The starting design was an antibody Fv set against a helical face of a hemerythrin domain-containing protein from a Fulvivirga bacterium.

Target sequence: MRRHPSLIPLSRFHRSILFVALMVKKNAPAIQGYPTLLEDKTAYAFDFYNEKLKKHFEVEQQILFPQIAGKDQALDELIREMVQERVHLDNLFMKLQSRNVSEKQLNHLGNTLEKHIRKEERIFFQKIQQVFTSEELDQLKL

Starting design: VH: QVQLQESGAEVMKPGASVKISCKATGYPFRTFDLEWMKQRPGGGLEYIGEIAFLLDEIYYNEKFKGKATFTADTSSNTAYMQLSSLTSEDSAVYYCARDLMRDSYWGQGTTLTVSS VL: DIELTQSPATLSVTPGDSVSLSCRASQSVSNQLHWYQQKSHEPPRLLIKYASTLQSGIPSRFSGSGSGTDFTLSINSVETEDFGMYFCGQSSSAPYTFGGGTKLEIK

Modelled complex:
Amino acid sequence: MRRHPSLIPLSRFHRSILFVALMVKKNAPAIQGYPTLLEDKTAYAFDFYNEKLKKHFEVEQQILFPQIAGKDQALDELIREMVQERVHLDNLFMKLQSRNVSEKQLNHLGNTLEKHIRKEERIFFQKIQQVFTSEELDQLKL
Amino acid sequence: QVQLQESGAEVMKPGASVKISCKATGYPFRTFDLEWMKQRPGGGLEYIGEIAFLLDEIYYNEKFKGKATFTADTSSNTAYMQLSSLTSEDSAVYYCARDLMRDSYWGQGTTLTVSS
Amino acid sequence: DIELTQSPATLSVTPGDSVSLSCRASQSVSNQLHWYQQKSHEPPRLLIKYASTLQSGIPSRFSGSGSGTDFTLSINSVETEDFGMYFCGQSSSAPYTFGGGTKLEIK
């Protein structure tokens, strides 16, 4: 899979998102310096959401999506799907504020987040690169 | 404890190919990016590219496209960089690193000397 | 590619001196600027990430400042173990790029 240079910074941040998704699942590997207990994983996920993930979603929805919308019907449907999936993710993350969530709930969040990001990389970003020329992608302002 | 162990020094003739290895221990191999850097005599560092395991992606700096090829063997936790069509300009120390710009861990370096 | 220009090329000091090393980017890198130390025959070591965040295990005499295009690494009261090469590197744009380095040497 080849990523256009204008999208690489977003894809690099998606690696961070996938790492967080992995670390909050029930089968997360034990890595020194990262949480292993349910309460610590919950705090880790909620802090990442508030400090970084919300802004990343805002950049994509407020800056990227308007520049690519309206050119292709299938791409526009993917934009709507991405936005709706993020509403669901926002709700799952907001449940973590109580710090009283089950391992099953946190694992579901991890799996849902991973599915969303892999769809963004493998389907959505690929579709953007199919619809737009390299020169058009060079003009993206992110 | 995180460790990246690179293969030993290489002396090669122009036109040959070489494969440098980087064996990772002390962490889940596929959870972190692995980068390759070149350092020529005189100290300048150049980024060659990276393997993004979580995304199943490989990125090459345009300067090294066609020169460097990255592979990995997850069963042995080892990454490889092959350098092709060697010239004296490829004489350098080559480093692998984990997460270069964050919790940066570096291999000890592999010295490559290309001479006729 | 973003060019990073480090100055001075060489800085000769006596242990106990306080010093500042400069890194300038050809375009804004926001806070995506990192500092590395490299001693002879060793790989580089990360000192400062995101312009000003001290890496775990690095002595507090090291500090970083700046944003955009103009960045500074400061060493308060240089120790003998601090002599070596210092590089800045940026992660704002692909590809990652590094400065040419500043050699910190004993006067």
């Amino acid at each position: 899979m080849r990523r256009h240079p204008s999208l690489i910074p977003l894809s690099r941040f998606h690696r961070s998102i996938l790492f967080v998704a992995l670390m909050v699942k029930k089968n997360a590997p034990a890595i020194q310096g990262y949480p292993t207990l349910l309460e610590d994983k919950t705090a880790y996920a909620f802090d990442f959401y508030n400090e970084k993930l919300k802004k990343h979603f805002e950049v994509e929805q407020q800056i990227l999506f308007p520049q690519i919308a309206g050119k292709d019907q299938a791409l526009d449907e993917l934009i709507r799907e991405m936005v709706q999936e993020r509403v669901h993710l926002d709700n799952l993350f907001m449940k973590l504020q109580s710090r009283n969530v089950s391992e099953k709930q946190l694992n579901h969040l991890g799996n849902t987040l991973e599915k969303h990001i892999r769809k963004e990389e493998r389907i959505f970003f690929q579709k953007i690169q199919q619809v737009f020329t390299s020169e058009e992608l060079d003009q993206l302002k992110l | 404890q995180v460790q990246l162990q690179e293969s030993g020094a290489e002396v090669m003739k122009p036109g040959a190919s070489v494969k440098i290895s980087c064996k990772a221990t002390g962490y889940p191999f596929r959870t972190f990016d692995l980068e390759w850097m070149k350092q020529r005599p005189g100290g300048g560092l150049e980024y060659i590219g990276e393997i993004a395991f979580l995304l199943d992606e490989i990125y090459y700096n345009e300067k090294f496209k066609g020169k460097a090829t990255f592979t990995a063997d997850t069963s042995s936790n080892t990454a490889y960089m092959q350098l092709s069509s060697l010239t004296s300009e490829d004489s350098a120390v080559y480093y692998c690193a984990r997460d270069l710009m964050r919790d940066s861990y570096w291999g000890q370096g592999t010295t490559l000397t290309v001479s006729s | 590619d973003i060019e990073l220009t480090q100055s001075p090329a060489t800085l000769s000091v006596t242990p106990g001196d306080s010093v500042s090393l400069s890194c300038r980017a050809s375009q804004s890198v926001s806070n995506q600027l990192h500092w590395y130390q490299q001693k002879s025959h060793e790989p580089p070591r990360l000192l400062i990430k995101y312009a000003s965040t001290l890496q775990s295990g690095i002595p507090s005499r090291f500090s970083g400042s700046g944003s955009g295009t103009d960045f500074t690494l400061s060493i308060n009261s240089v120790e003998t173990e601090d002599f070596g090469m210092y590089f800045c590197g940026q992660s704002s744009s692909a590809p990652y790029t590094f400065g040419g380095g500043t050699k910190l040497e004993i006067k």

Residues are numbered sequentially along each chain, not by an antibody scheme. Heavy-chain CDR-H1 and CDR-H2 covered a hydrophobic patch formed by the target's Leu18, Phe19, Leu22, Pro29 and Ile31. Beside it, heavy-chain Asp33 formed a salt bridge with target Arg15, and heavy-chain Glu50 with both Arg12 and Arg15. Light-chain CDR-L3 reached target Ile8 and Arg12.

Nothing was measured in a lab: the structures were predicted, and each effect was judged by the prediction's score for the interface. Each round was built on, and compared with, the best design so far, called the incumbent.

## Round 1: position 31

Heavy-chain Thr31→Asn changed a CDR-H1 residue that lay against the target's Phe19 and Leu22. Predicted binding was far weaker, and the starting design remained the incumbent. The variant could not be placed reliably on the target. Asparagine trades threonine's methyl and hydroxyl for a polar amide, which probably made a poor partner for these nonpolar neighbours.

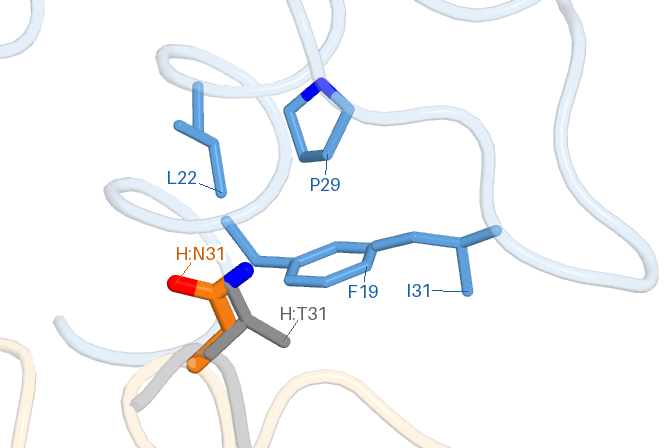
Heavy-chain Thr31→Asn near target Phe19, Leu22, Pro29 and Ile31, with the old side chain gray, the new one orange and target residues blue. Dashes in these pictures mark polar contacts in a single prediction; some don't hold up in repeat predictions, and the text doesn't count them.

## Round 2: positions 54 and 96

Heavy-chain Leu54→Ile came with light-chain Tyr96→Arg. The leucine had touched target Leu18 and Phe19, with a backbone hydrogen bond to Arg118, while the tyrosine had rested on target Arg12 and hydrogen-bonded to it. The pair was inferior by the score and was dropped.

Ile54 kept the backbone bond and the Leu18 contact but exchanged Phe19 for Arg15. Arg96 still touched Arg12, now setting one positive charge beside another without the hydrogen bond. Repulsion, altered packing or both could have been responsible.

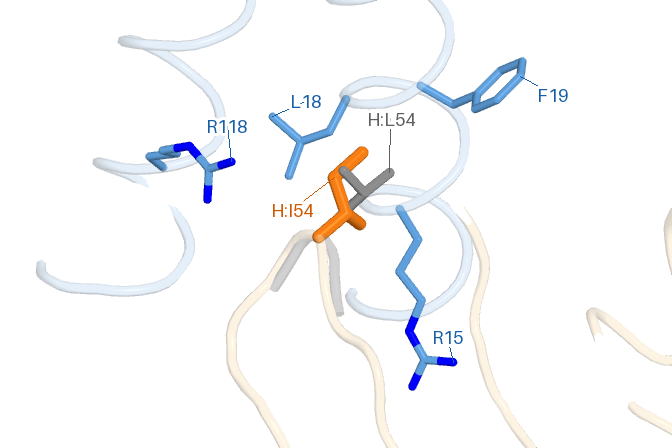
Heavy-chain Leu54→Ile with target Arg15, Leu18, Phe19 and Arg118.

## Round 3: position 57

Heavy-chain Glu57→Ser removed a carboxylate that formed a salt bridge with target Arg3 but also sat close to the negatively charged target Glu121. Predicted binding was essentially unchanged, so the incumbent stayed. The serine touched only target Met1. Losing an attraction and a repulsion together may have roughly cancelled out.

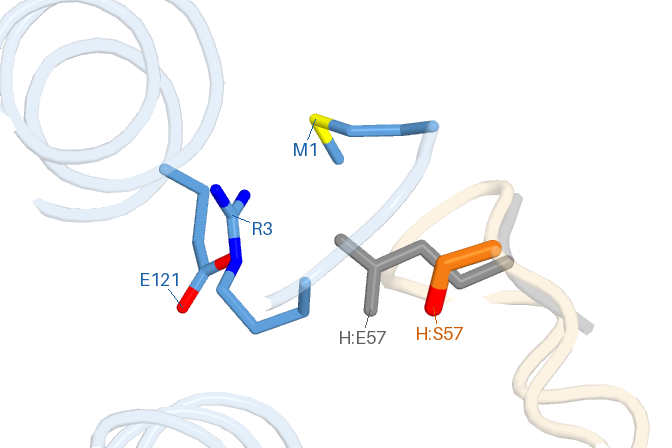
Heavy-chain Glu57→Ser with target Met1, Arg3 and Glu121.

## Round 4: positions 54 and 56

This round combined heavy-chain Leu54→Thr, at the contact with target Leu18 and Phe19, and heavy-chain Asp56→Phe, at a salt bridge with target Arg122. Together they were predicted to diminish binding sharply and were discarded.

No dependable binding geometry emerged. Threonine offers less nonpolar surface than leucine, and phenylalanine puts a bulky ring where a charge had been. Either might have hurt, and their effects could not be separated.

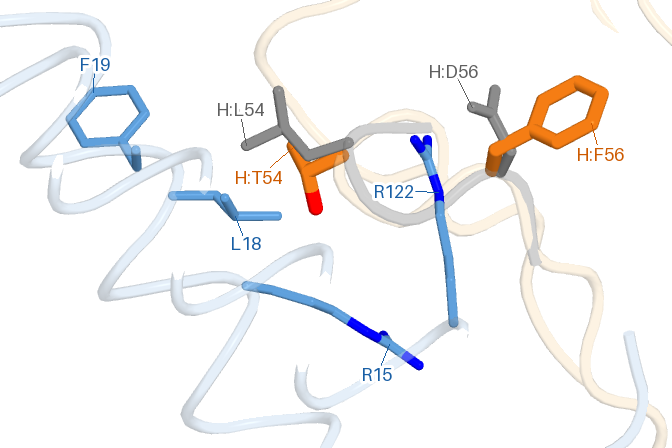
Heavy-chain Leu54→Thr and Asp56→Phe laid onto the earlier design's pose, with target Arg15, Leu18, Phe19 and Arg122.

## Round 5: position 94

Light-chain Ala94→Arg replaced a small CDR-L3 side chain that touched target Ile8. By the score, the variant was far inferior and was not kept. Its position on the target was uncertain, but a long cationic side chain plausibly fitted badly in a spot so near the target's Arg12 and Arg15.

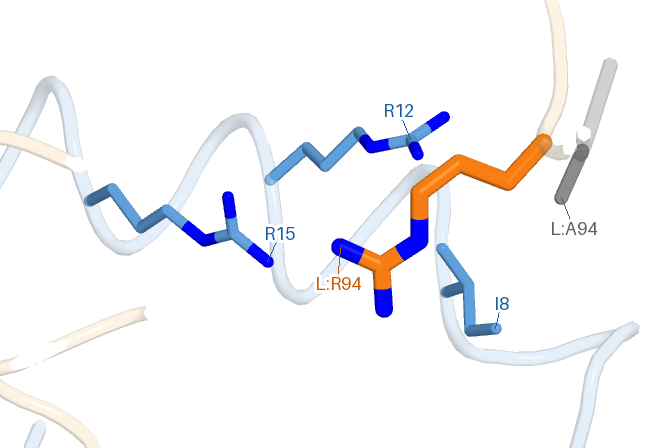
Light-chain Ala94→Arg laid onto the earlier design's pose, with target Ile8, Arg12 and Arg15.

## Round 6: positions 32 and 96

Heavy-chain Phe32→Tyr was paired with light-chain Tyr96→Trp. Phe32 had sat against target Phe19 and Ile31, and Tyr96 against target Arg12. Predicted binding came out much weaker, leaving the incumbent in place.

The prediction yielded no trustworthy complex. Both changes preserved aromatic character, but one added a hydroxyl at a hydrophobic contact and the other replaced a hydrogen-bonding phenol with a larger indole. Which mattered more was left open.

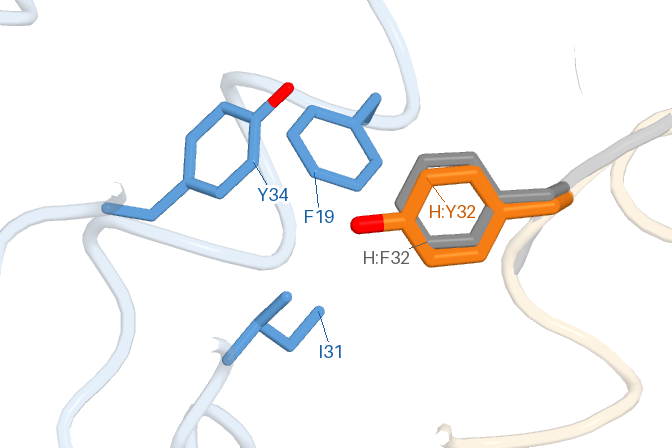
Heavy-chain Phe32→Tyr laid onto the earlier design's pose, with target Phe19, Ile31 and Tyr34.

## Round 7: position 55

Heavy-chain Leu55→Phe altered a residue nestled among the target's Ser11, Arg15, Leu18 and Glu121. This mutation was predicted to diminish binding greatly and was set aside. There was no convincing placement to inspect. Since phenylalanine is also hydrophobic, the likely problem was shape, with a rigid ring too large for the recess that held leucine.

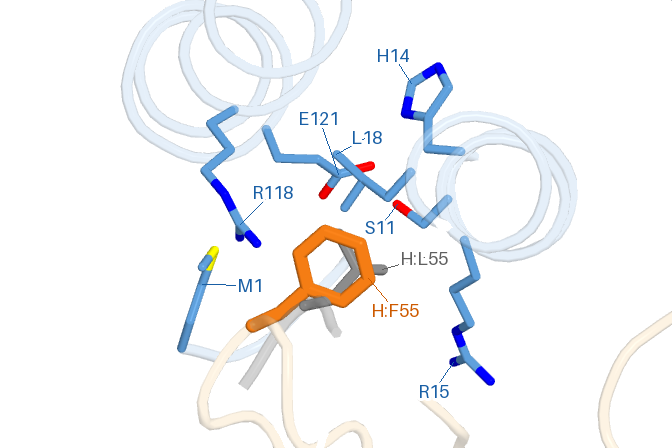
Heavy-chain Leu55→Phe laid onto the earlier design's pose, with target Met1, Ser11, His14, Arg15, Leu18, Arg118 and Glu121.

## Round 8: positions 55 and 96

Heavy-chain Leu55→Arg changed the same recessed residue, while light-chain Tyr96→Phe removed the hydroxyl from the ring that hydrogen-bonded to target Arg12. The combination was far inferior by the score, and the starting design stood.

Its binding mode was unresolved. Arginine could in principle pair with target Glu121, but it would also crowd target Arg15. The missing tyrosine hydroxyl was another possible cause.

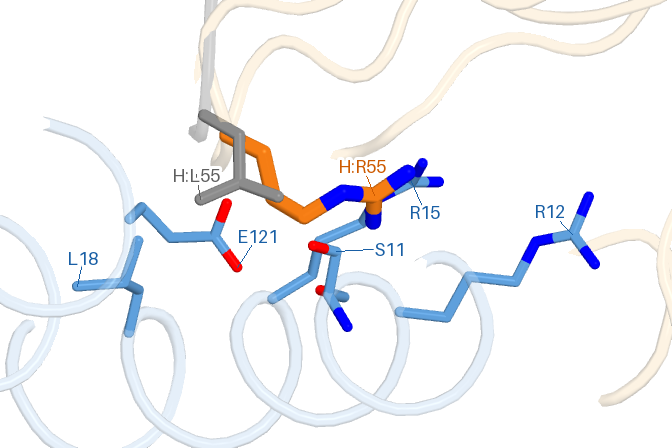
Heavy-chain Leu55→Arg laid onto the earlier design's pose, with target Ser11, Arg12, Arg15, Leu18 and Glu121.

## Round 9: positions 102 and 30

Heavy-chain Arg102→Lys in CDR-H3 came with light-chain Ser30→Arg in CDR-L1. Neither original residue had any consistent contact with the target. Predicted binding was stronger, and the double mutant became the incumbent.

Lys102 hydrogen-bonded to target Ser16, and Arg30 reached the backbone of target Leu142. Elsewhere, heavy-chain Glu62 gained a salt bridge with target Arg2, while heavy-chain Asp56 lost its bridge with target Arg122. New hydrogen bonds from previously idle positions probably helped, although neither mutation was tested alone.

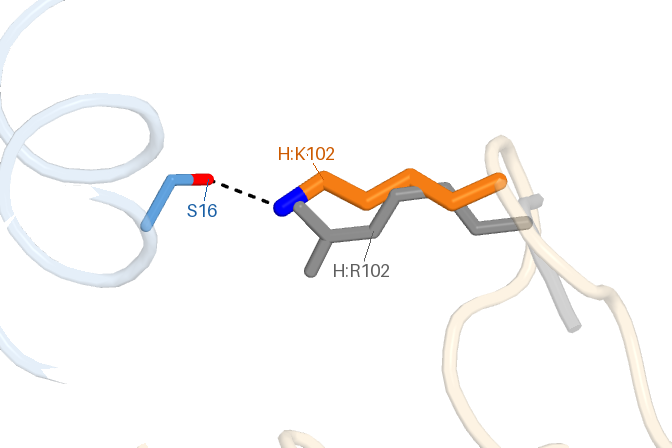
Heavy-chain Arg102→Lys with target Ser16.

## Round 10: position 52

Heavy-chain Ala52→Asn changed a CDR-H2 residue that had touched target Arg15 in the starting design. The variant proved far inferior by the score and was rejected. It could not be placed on the target with any certainty. An amide here may have been shielded from water without finding suitable hydrogen-bond partners.

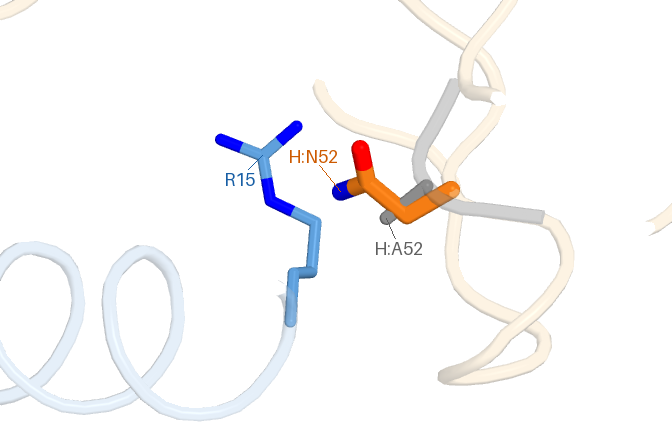
Heavy-chain Ala52→Asn with target Arg15.

## Round 11: positions 55 and 94

Heavy-chain Leu55→Asn was combined with light-chain Ala94→Asp. In the incumbent, Leu55 contacted target Arg15, Leu18 and Glu121, and Ala94 contacted target Pro5 and Ile8. Predicted binding was much weaker, so neither mutation went forward.

Asn55 retained only Arg15, whereas Asp94 kept Ile8 and formed a salt bridge with target Arg12. Heavy-chain Asp56 and Glu57 also gained bridges, to target Arg122 and Arg15 respectively, but heavy-chain Thr31 no longer leaned on Phe19, nor Asp33 on Arg15. The extra charge pairs apparently could not make up for lost packing, though the blame could not be assigned to one mutation.

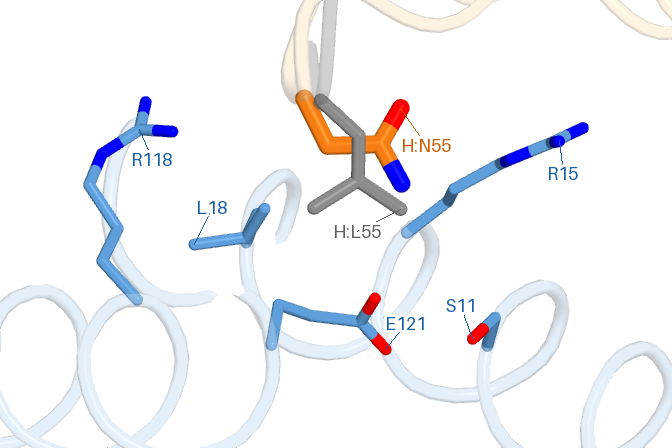
Heavy-chain Leu55→Asn with target Ser11, Arg15, Leu18, Arg118 and Glu121.

## Round 12: position 93

Light-chain Ser93→Gly removed a side chain that only grazed the target's Pro9 and Arg12. The mutation was predicted to boost binding and joined the incumbent. The glycine's backbone hydrogen-bonded to Arg12, although heavy-chain Thr31 lost contact with target Phe19. Glycine's conformational freedom may have let the loop turn its backbone toward the arginine.

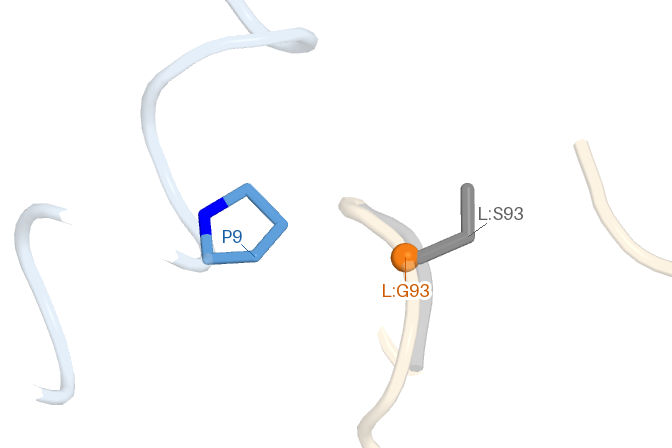
Light-chain Ser93→Gly with target Pro9.

## Round 13: position 57

Heavy-chain Glu57→Gln neutralized the residue that touched target Met1, paired with Arg3 and lay near Glu121. This variant was superior by the score and took over as the incumbent.

Gln57 gave up the salt bridge and hydrogen-bonded to target Glu121. Serine had also removed the charge, to no net benefit, albeit in an earlier design. Glutamine's advantage was probably that it kept glutamate's reach and could donate a hydrogen bond, turning a repulsion into an attraction.

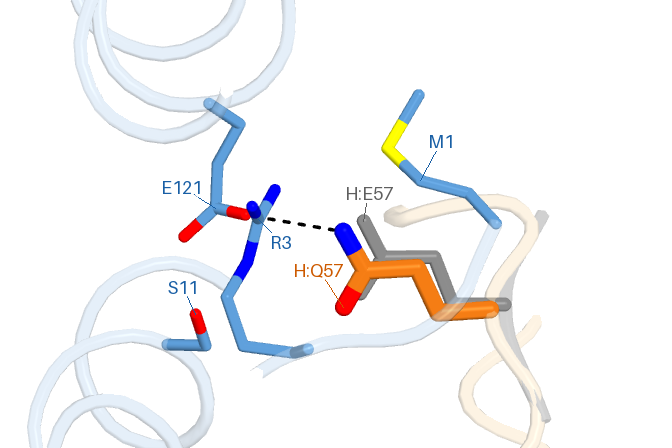
Heavy-chain Glu57→Gln with target Met1, Arg3, Ser11 and Glu121.

## Round 14: position 33

Heavy-chain Asp33→Glu lengthened an acid that lay against target Arg15 and formed a salt bridge with it. The two designs were about level by the score, and Asp33 was retained. Glu33 made the same contacts, while heavy-chain Asp99 lost a bridge to Arg15. The longer side chain seemed merely to rearrange the acids around that arginine.

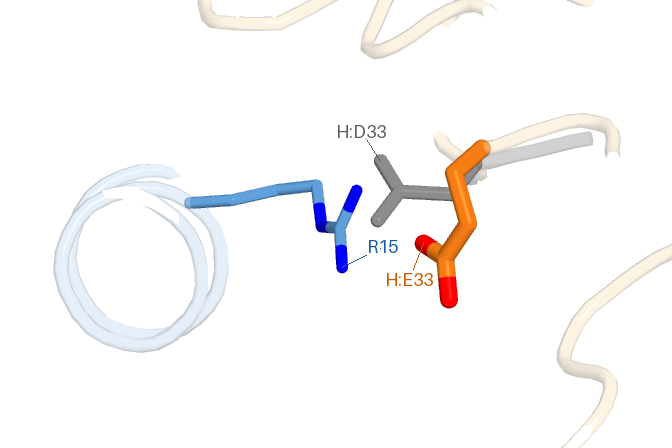
Heavy-chain Asp33→Glu with target Arg15.

## Round 15: positions 31 and 52

Heavy-chain Thr31→Phe came with heavy-chain Ala52→Leu. By this stage Thr31 touched only target Leu22, and Ala52 had no persistent contact. Predicted binding was stronger, and both mutations were adopted.

Phe31 spread across target Phe19, Leu22, Met23 and Pro29, while Leu52 lay against target Arg12 and Arg15. Heavy-chain Leu54 gained contact with Leu22, whereas heavy-chain Pro28 lost Pro29 and Asp56 lost its bridge to Arg122, which had re-formed in the incumbent. Added nonpolar packing was the likely benefit, though the credit could not be divided. Asparagine had fared badly at both sites, so polarity, more than size, had probably been its problem.

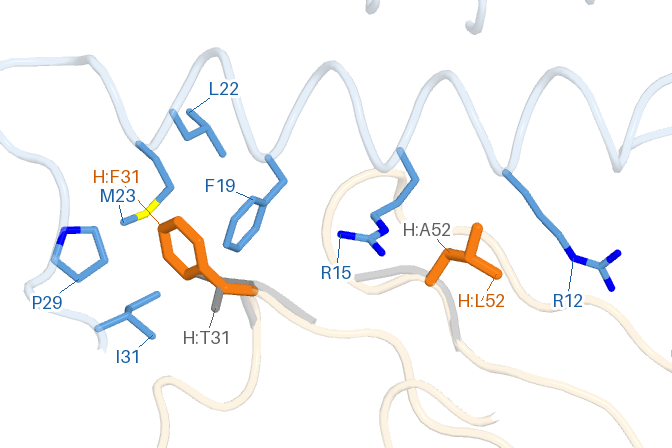
Heavy-chain Thr31→Phe and Ala52→Leu with target Arg12, Arg15, Phe19, Leu22, Met23, Pro29 and Ile31.

## The resulting design

The round 15 design was the best overall, far superior to the start by the score and with a confidently predicted interface. It carried heavy-chain Thr31→Phe, Ala52→Leu, Glu57→Gln and Arg102→Lys, plus light-chain Ser30→Arg and Ser93→Gly.

Final design: VH: QVQLQESGAEVMKPGASVKISCKATGYPFRFFDLEWMKQRPGGGLEYIGEILFLLDQIYYNEKFKGKATFTADTSSNTAYMQLSSLTSEDSAVYYCARDLMKDSYWGQGTTLTVSS VL: DIELTQSPATLSVTPGDSVSLSCRASQSVRNQLHWYQQKSHEPPRLLIKYASTLQSGIPSRFSGSGSGTDFTLSINSVETEDFGMYFCGQSSGAPYTFGGGTKLEIK

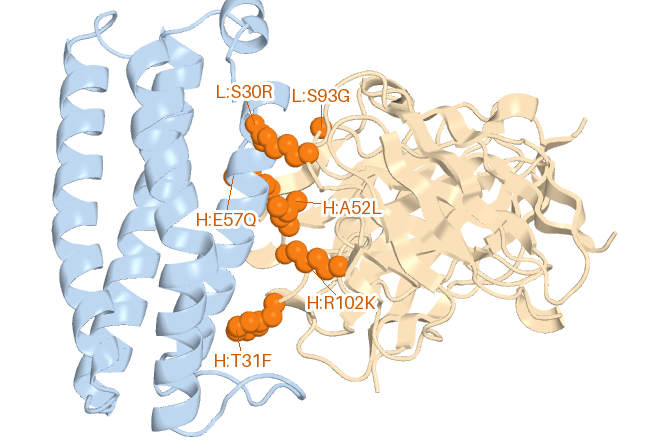
The whole final complex, with the target pale blue, the binder pale orange and side chains that differ from the start as orange spheres.

## What this target wants

The predictions favored nonpolar cover over the target's Leu18, Phe19, Leu22, Met23, Pro29 and Ile31, supplied by heavy-chain Phe31, Phe32, Leu54 and Leu55. Fit mattered too: every variant that replaced Leu55 was far inferior by the score, even with phenylalanine as the only change.

Around target Arg12 and Arg15, they favored acids at heavy-chain 33 (Asp or Glu) and 50, leucine at heavy-chain 52, and hydrogen bonds from heavy-chain Tyr47, light-chain Tyr96 and the light-chain Gly93 backbone. No variant replacing Tyr96 matched its incumbent, though each carried another mutation. A small light-chain Ala94 suited target Ile8. At the rim, the preferred design had a neutral donor at heavy-chain 57 facing target Glu121, and long donors at heavy-chain 102 and light-chain 30 reaching target Ser16 and Leu142.

The predictions argued against asparagine at heavy-chain 31 or 52, arginine in CDR-L3 near target Arg12, and giving up close packing for extra salt bridges.